Q: An arginine on a strand of the target pairs with several binder glutamates at once. The target is an HTH LytTR-type domain-containing protein from Erysipelotrichales, and the binder is an 88-residue minibinder.

Target: MKIKNDTKSLSIGIEFDSFDEKDKVLASIQNMNTKIPCYKREKKYLLNIDSIYYIDLIDKNTFIFTKDDCFESPLWLYQIEELLNEDFIRASKSTLFNMQHIKSLKADIGSRVIVYLDNGDQILVSRKYAKEFKKRLGGV

Starting binder: MSEEELSEELKEKFRKIYFADPEELIEALEKLFSEDEEEKEEKIDILLFVIRLIRHKYPEIKSPEEYSEVLFEYFDRVYKQSKEAVNQ

Co-folded model of the target and the binder:
Amino acid sequence: MKIKNDTKSLSIGIEFDSFDEKDKVLASIQNMNTKIPCYKREKKYLLNIDSIYYIDLIDKNTFIFTKDDCFESPLWLYQIEELLNEDFIRASKSTLFNMQHIKSLKADIGSRVIVYLDNGDQILVSRKYAKEFKKRLGGV
Amino acid sequence: MSEEELSEELKEKFRKIYFADPEELIEALEKLFSEDEEEKEEKIDILLFVIRLIRHKYPEIKSPEEYSEVLFEYFDRVYKQSKEAVNQ
Repeated sequence: MKIKNDTKSLSIGIEFDSFDEKDKVLASIQNMNTKIPCYKREKKYLLNIDSIYYIDLIDKNTFIFTKDDCFESPLWLYQIEELLNEDFIRASKSTLFNMQHIKSLKADIGSRVIVYLDNGDQILVSRKYAKEFKKRLGGV
Repeated sequence: MSEEELSEELKEKFRKIYFADPEELIEALEKLFSEDEEEKEEKIDILLFVIRLIRHKYPEIKSPEEYSEVLFEYFDRVYKQSKEAVNQ
């Protein structure tokens, strides 16, 4: 399901003083407009991907966690992944998390990594996924 | 051991999670399971999800006994469902 006003946002009303400024503004606008449909109880919401801390896929249901809240999404995981940006990385078969919200790390518990998010939540990056995660952090 | 005895053993372990140091939650969860690494990781992933879900659904839980019962109920349900989905 896709809930969206197609209101001509990128082709209208934005003028740029330089090419470099145009690229920065366009990237910012795209990040601000990326929304994921979800629901909590019976209310529908559109979540900015920057507000998402992690996503759990359990038993074919998608749960999206923000700083202090939890939502369900009607989208399949592959649909959500198409909307996410490069700040998201897989921690396990069932969990993706947003690296923007990392507070600290605790390395190498059985070749795994514990990620502490700035809201106090913890993510276990399993052995299979820890190599790519460390590579993304600059080889730590 | 009977299924009921294994269930009560796991609930006692889950009671300890109520008292766990929040900064060492995952280490505490690691100690609960002795399975091979792949199965243990699966159980920990499910348990982390259930712990987070309970925090949002049942913020009023104030006793380790109630916490353990709710945690077990959801963990058992989710874990069994994950095994049924694979076998279908």

How is each substitution judged?

A: Each round alters the binder and compares it with the parent sequence, the best design so far. All structures and binding changes are computed predictions, unconfirmed by measurement.

Q: Binder Glu41 forms a salt bridge with that arginine, Arg112, and binder Arg52 with target Asp56. After Glu41Lys and Arg52Lys, does the binder bind more or less avidly?

A: Far less avidly, the prediction suggests. No reliable pose emerges. Lys41 may repel target Arg112, but either substitution could be responsible.

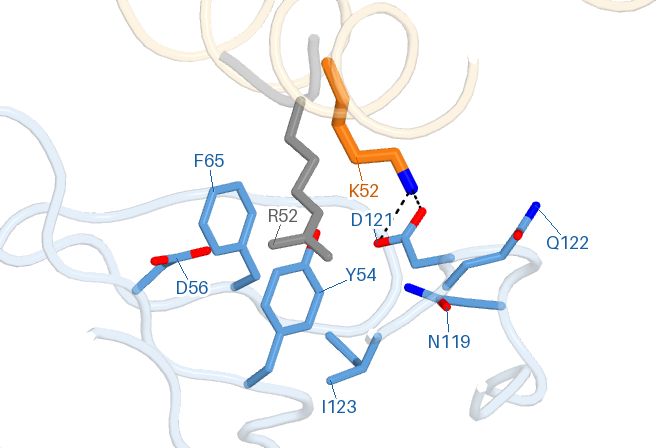
Arg52Lys near target Asp56 and Gln122, with the old side chain gray, the new one orange and target residues blue. In every panel, a dashed line is a polar contact in that particular model; the text follows the consensus of the predictions, so the two can differ.

Q: The backbone of binder Pro22, in a loop, hydrogen-bonds to target Gln122; binder Glu38 has no steady partner. Are Pro22Ser and Glu38Tyr likely to reinforce the interaction?

A: No, it is predicted to be badly undermined. The binder's placement becomes uncertain. Losing proline might loosen the loop, though that effect is not isolated.

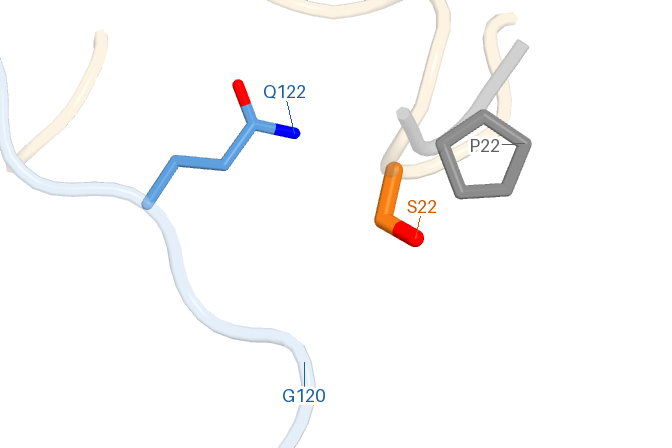
Pro22Ser beside target Gly120 and Gln122.

Q: Binder Glu37, on helix 3, pairs with target Arg112 and Arg127. How does binding shift, if at all, with Glu37Asp?

A: Predicted binding shifts downward. Aspartate keeps the charge but holds neither arginine, probably because it is one carbon shorter.

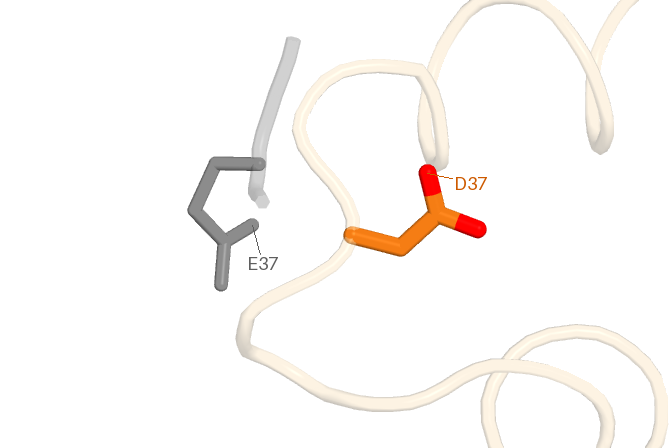
Glu37Asp, with the old binder laid onto the new pose.

Q: Binder Ile26 rests against target Ile114, Gln122 and Leu124, and binder Phe49 against target Asp56, Ile58, Phe63 and Phe65. Predict the effect of Ile26Trp and Phe49Trp on complex formation.

A: It is predicted to be disfavoured. Trp26 meets target Arg112, Ile114 and Leu124, while Trp49 keeps only Ile58. One or both rings may be too bulky.

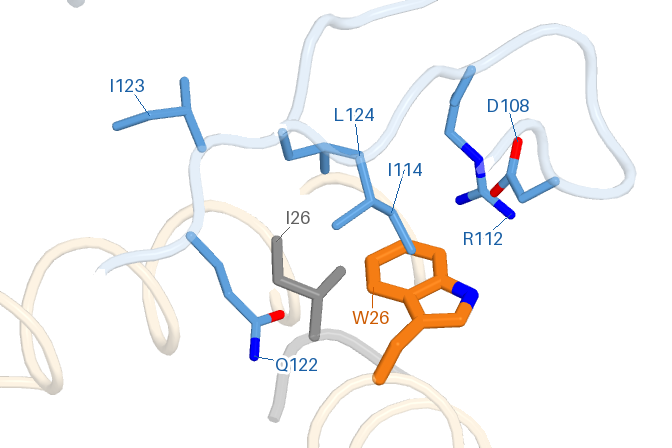
Ile26Trp among target Arg112, Ile114, Gln122 and Leu124.

Q: Binder Glu27, on helix 2, pairs with target Lys106 and touches Ile109. Imagine a version differing only by Glu27Asp. How would its affinity compare?

A: Predicted affinity is comparable, so the parent sequence stays. The Ile109 contact goes, but the salt bridge survives, which may suffice.

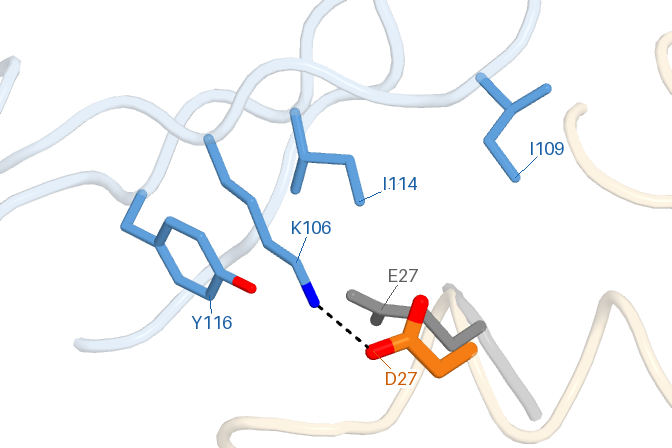
Glu27Asp near target Lys106 and Ile109.

Q: Binder Leu48 just grazes target Leu124, and binder Glu38 is unpartnered. True or false: Glu38Asp with Leu48Glu makes a weaker binder.

A: True, it is predicted to become much weaker. There is no trustworthy structure to explain why; a charge beside hydrophobic Leu124 is one possibility.

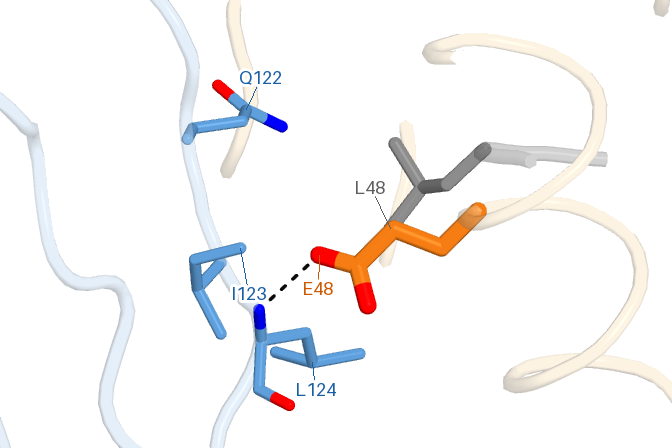
Leu48Glu near target Gln122, Ile123 and Leu124.

Q: Binder His56, on helix 3, lies against target Phe65, Asp69 and Cys70. After His56Tyr, is binding more or less avid?

A: Apparently neither; modelled binding looks unchanged, and histidine stays. Tyrosine keeps those neighbours and adds target Asp68, while binder Glu37 loses its bridge to target Arg127. Either ring seems to fit.

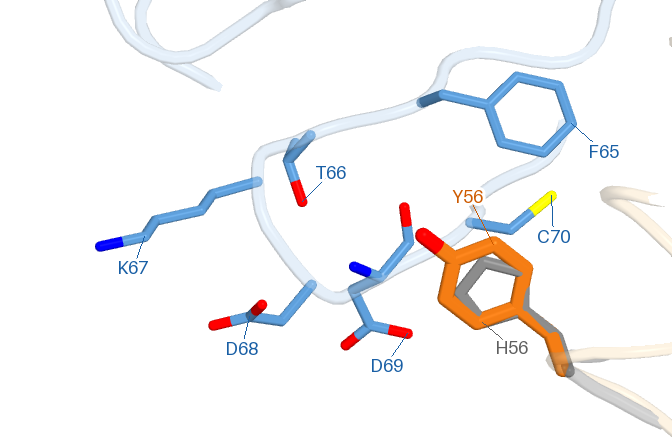
His56Tyr against target Phe65, Asp68, Asp69 and Cys70.

Q: Binder Ile26 covers target Ile114 and Leu124, while binder Arg52 pairs with target Asp56. Are Ile26Ser and Arg52Ile likely to reinforce the interaction?

A: No, it is expected to be severely undermined. No convincing complex forms, perhaps because hydrophobic packing and a charge pair are removed together.

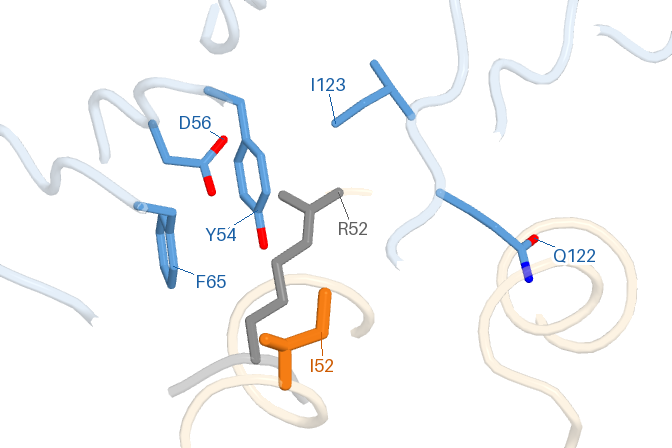
Arg52Ile laid onto the earlier pose, near target Tyr54, Asp56 and Phe65.

Q: Binder Ala85, on helix 4, makes no lasting contact. Can you tell me how binding shifts with Ala85Lys?

A: It doesn't shift appreciably in the prediction, so alanine stays. Lysine gains a salt bridge to target Asp59, but a peripheral pair may add little when water competes.

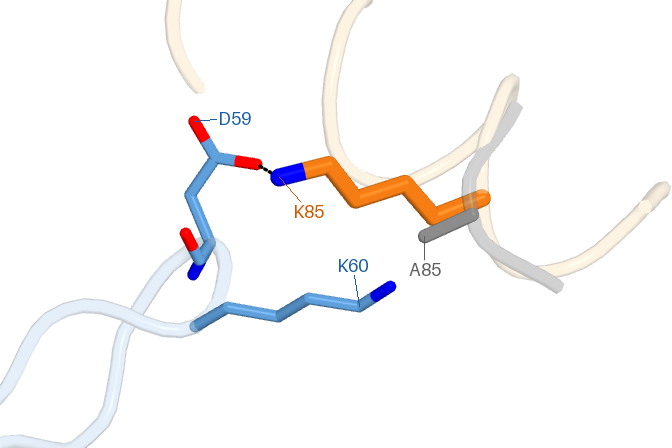
Ala85Lys near target Asp59 and Lys60.

Q: Binder Pro22 bonds to target Gln122, and binder His56 meets target Phe65 and Cys70. What do you predict for Pro22Glu with His56Ala?

A: Complex formation is predicted to be strongly disfavoured. The pose is unresolved; a looser loop, the missing ring or both could be the cause.

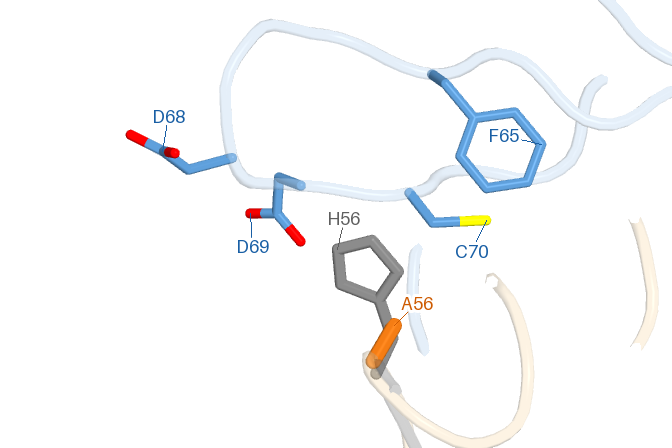
His56Ala laid onto the earlier pose, near target Phe65, Asp69 and Cys70.

Q: Binder Glu41 touches target Arg112 and Ser126, and binder Phe49 sits against target Phe63 and Phe65. Imagine Glu41Arg with Phe49Tyr. How would affinity compare?

A: Predicted affinity is far lower than the parent sequence's. No dependable arrangement appears. Arginine may repel target Arg112, or the added hydroxyl may suit the largely hydrophobic patch poorly.

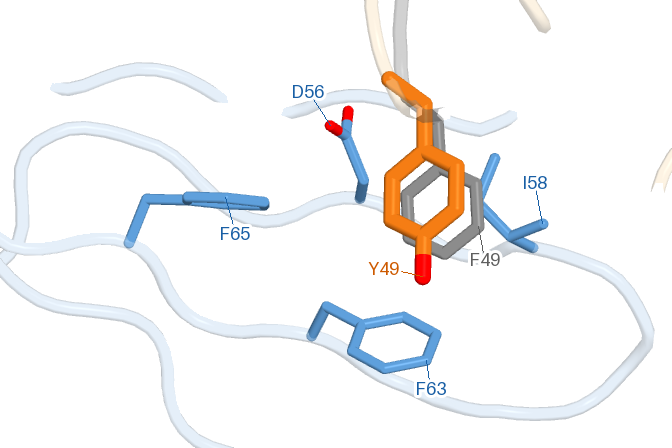
Phe49Tyr among target Asp56, Ile58, Phe63 and Phe65.

Q: Besides pairing with target Asp56, binder Arg52 lies against target Tyr54 and Phe65 and hydrogen-bonds to the backbone of Gln122. True or false: Arg52Ile alone weakens binding.

A: True, computed binding becomes far weaker. This substitution by itself leaves the binder without a clear placement, probably because isoleucine supplies neither the reach nor the polar bonds.

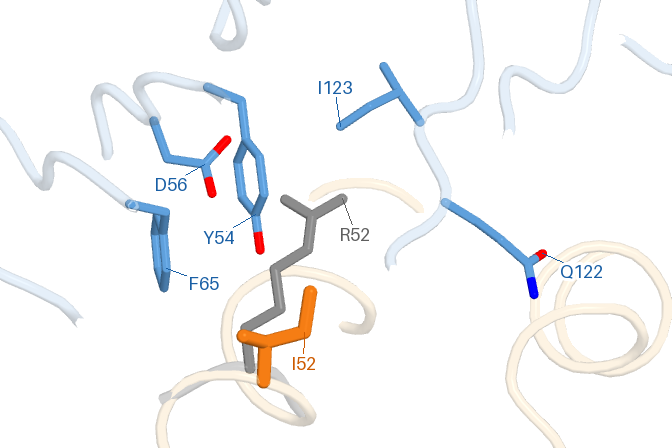
Arg52Ile laid onto the earlier pose, near target Tyr54, Asp56 and Gln122.

Q: Binder Glu41 and Arg52 bridge to target Arg112 and Asp56, respectively. After Glu41Leu and Arg52Trp, does the binder hold on more or less avidly?

A: Much less avidly, by prediction. Its position is again uncertain. Hydrophobic bulk seems a poor replacement for these charge pairs.

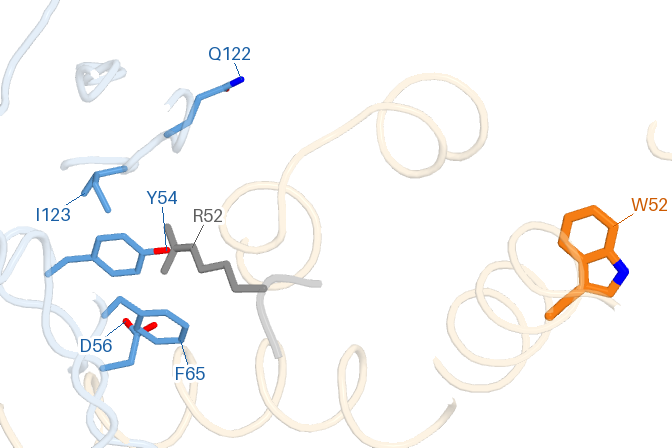
Arg52Trp laid onto the earlier pose, near target Tyr54, Asp56 and Phe65.

Q: The backbone of binder loop residue Glu23 hydrogen-bonds to target Tyr116, and binder Asp45, on helix 3, bonds to target Ser92. Are Glu23Ala and Asp45Gln likely to reinforce the interaction?

A: Yes, it is predicted to be reinforced, and both enter the parent sequence. Ala23 only brushes target Lys106 and Tyr116. Gln45 rests on target Ser92 and hydrogen-bonds to the backbone of Leu124. Its longer reach may help, though the credit belongs to the pair.

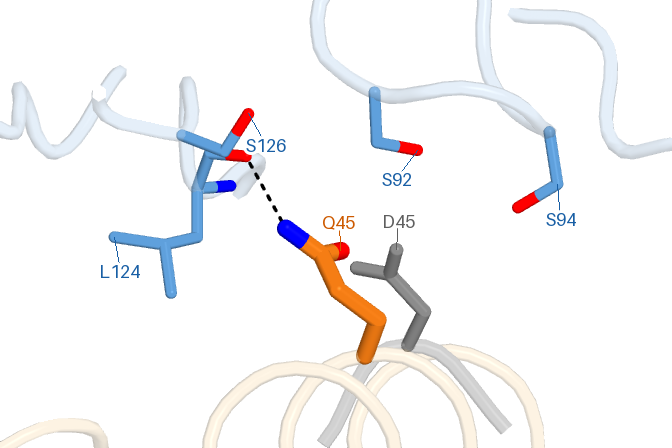
Asp45Gln near target Ser92 and Leu124.

Q: On binder helix 4, Val78 touches target Ile58 and Gln81 touches target Asp59. How does binding shift with Val78Ile and Gln81Arg?

A: Predicted binding shifts upward, and both are carried forward. Ile78 still meets target Ile58, and Arg81 adds a salt bridge to target Asp59. Fuller packing, the charge pair or both may contribute.

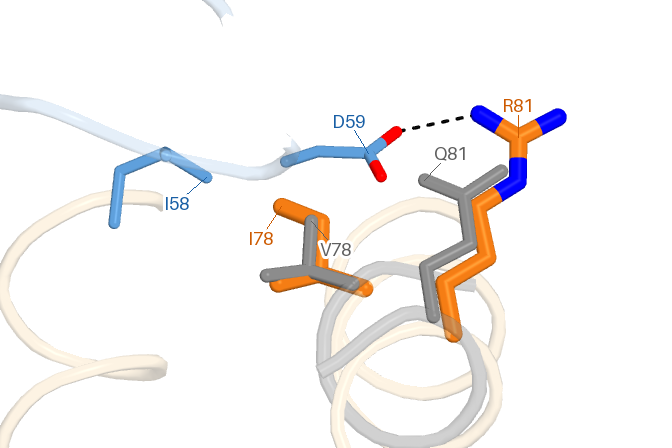
Gln81Arg and Val78Ile beside target Ile58 and Asp59.

Q: Binder Glu30 pairs with target Arg112 but lies near the like-charged target Asp108. Binder Arg52 still holds target Asp56 and Gln122. Predict the outcome of Glu30Gln with Arg52Trp.

A: Complex formation is predicted to be heavily disfavoured. The binder sits differently, with Gln30 unpartnered and Trp52 touching only target Phe65. Losing the arginine is the likelier cause, given Arg52Ile.

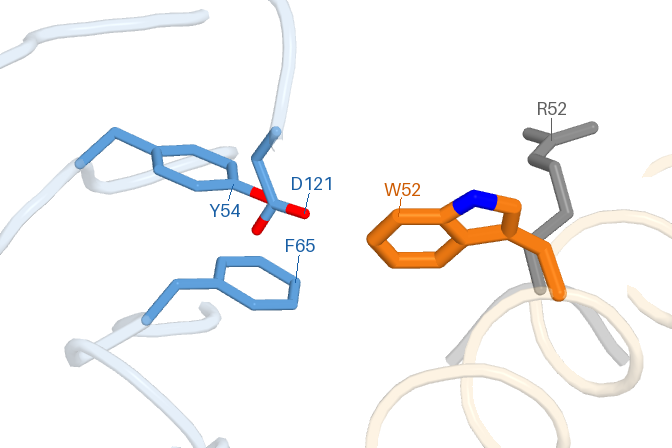
Arg52Trp near target Tyr54, Phe65 and Asp121, with the old binder laid onto the new pose.

Q: Imagine changing only binder Glu30, on helix 2 beside target Asp108 and Arg112. How would affinity compare with Glu30Trp?

A: Predicted affinity is higher, and this becomes the parent sequence. Trp30 lies against target Ile109 and Arg112, while binder Glu37 and Glu38 gain salt bridges to that arginine. The ring plausibly adds packing while removing repulsion from target Asp108.

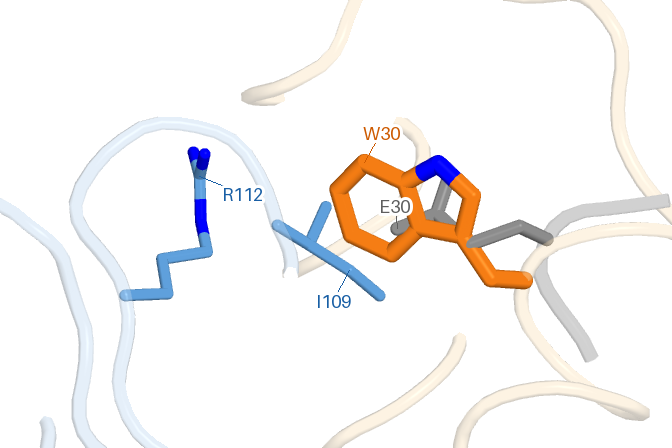
Glu30Trp against target Ile109 and Arg112.

Q: Which design is best overall?

A: The one carrying Glu23Ala, Glu30Trp, Asp45Gln, Val78Ile and Gln81Arg. It is predicted to bind far better than the start, with a confidently modelled interface.

Final binder: MSEEELSEELKEKFRKIYFADPAELIEALWKLFSEDEEEKEEKIQILLFVIRLIRHKYPEIKSPEEYSEVLFEYFDRIYKRSKEAVNQ

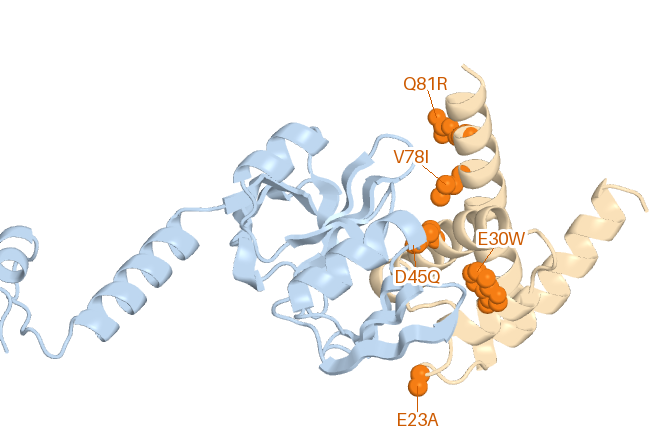
The final complex, with the target pale blue, the binder pale orange and substituted side chains as orange spheres.

Q: What does this target want from a binder?

A: The predictions favour arginine at binder position 52, linking target Asp56 to the backbone of Gln122. They favour glutamates facing target Arg112, with full length mattering at 37, and tryptophan at 30 beside them. Binder Ile26, Glu41 and Phe49 also carry the interface, although they change only alongside other residues. Position 27 accepts either acid, and 56 takes histidine or tyrosine. Binder Ala23 with Gln45, and Ile78 with Arg81, are favoured as pairs.

The predictions argue against replacing binder Arg52 or shortening Glu37. Less certainly, they discourage a positive charge at 41, an acid at 48, larger rings at 49 and the loss of Pro22.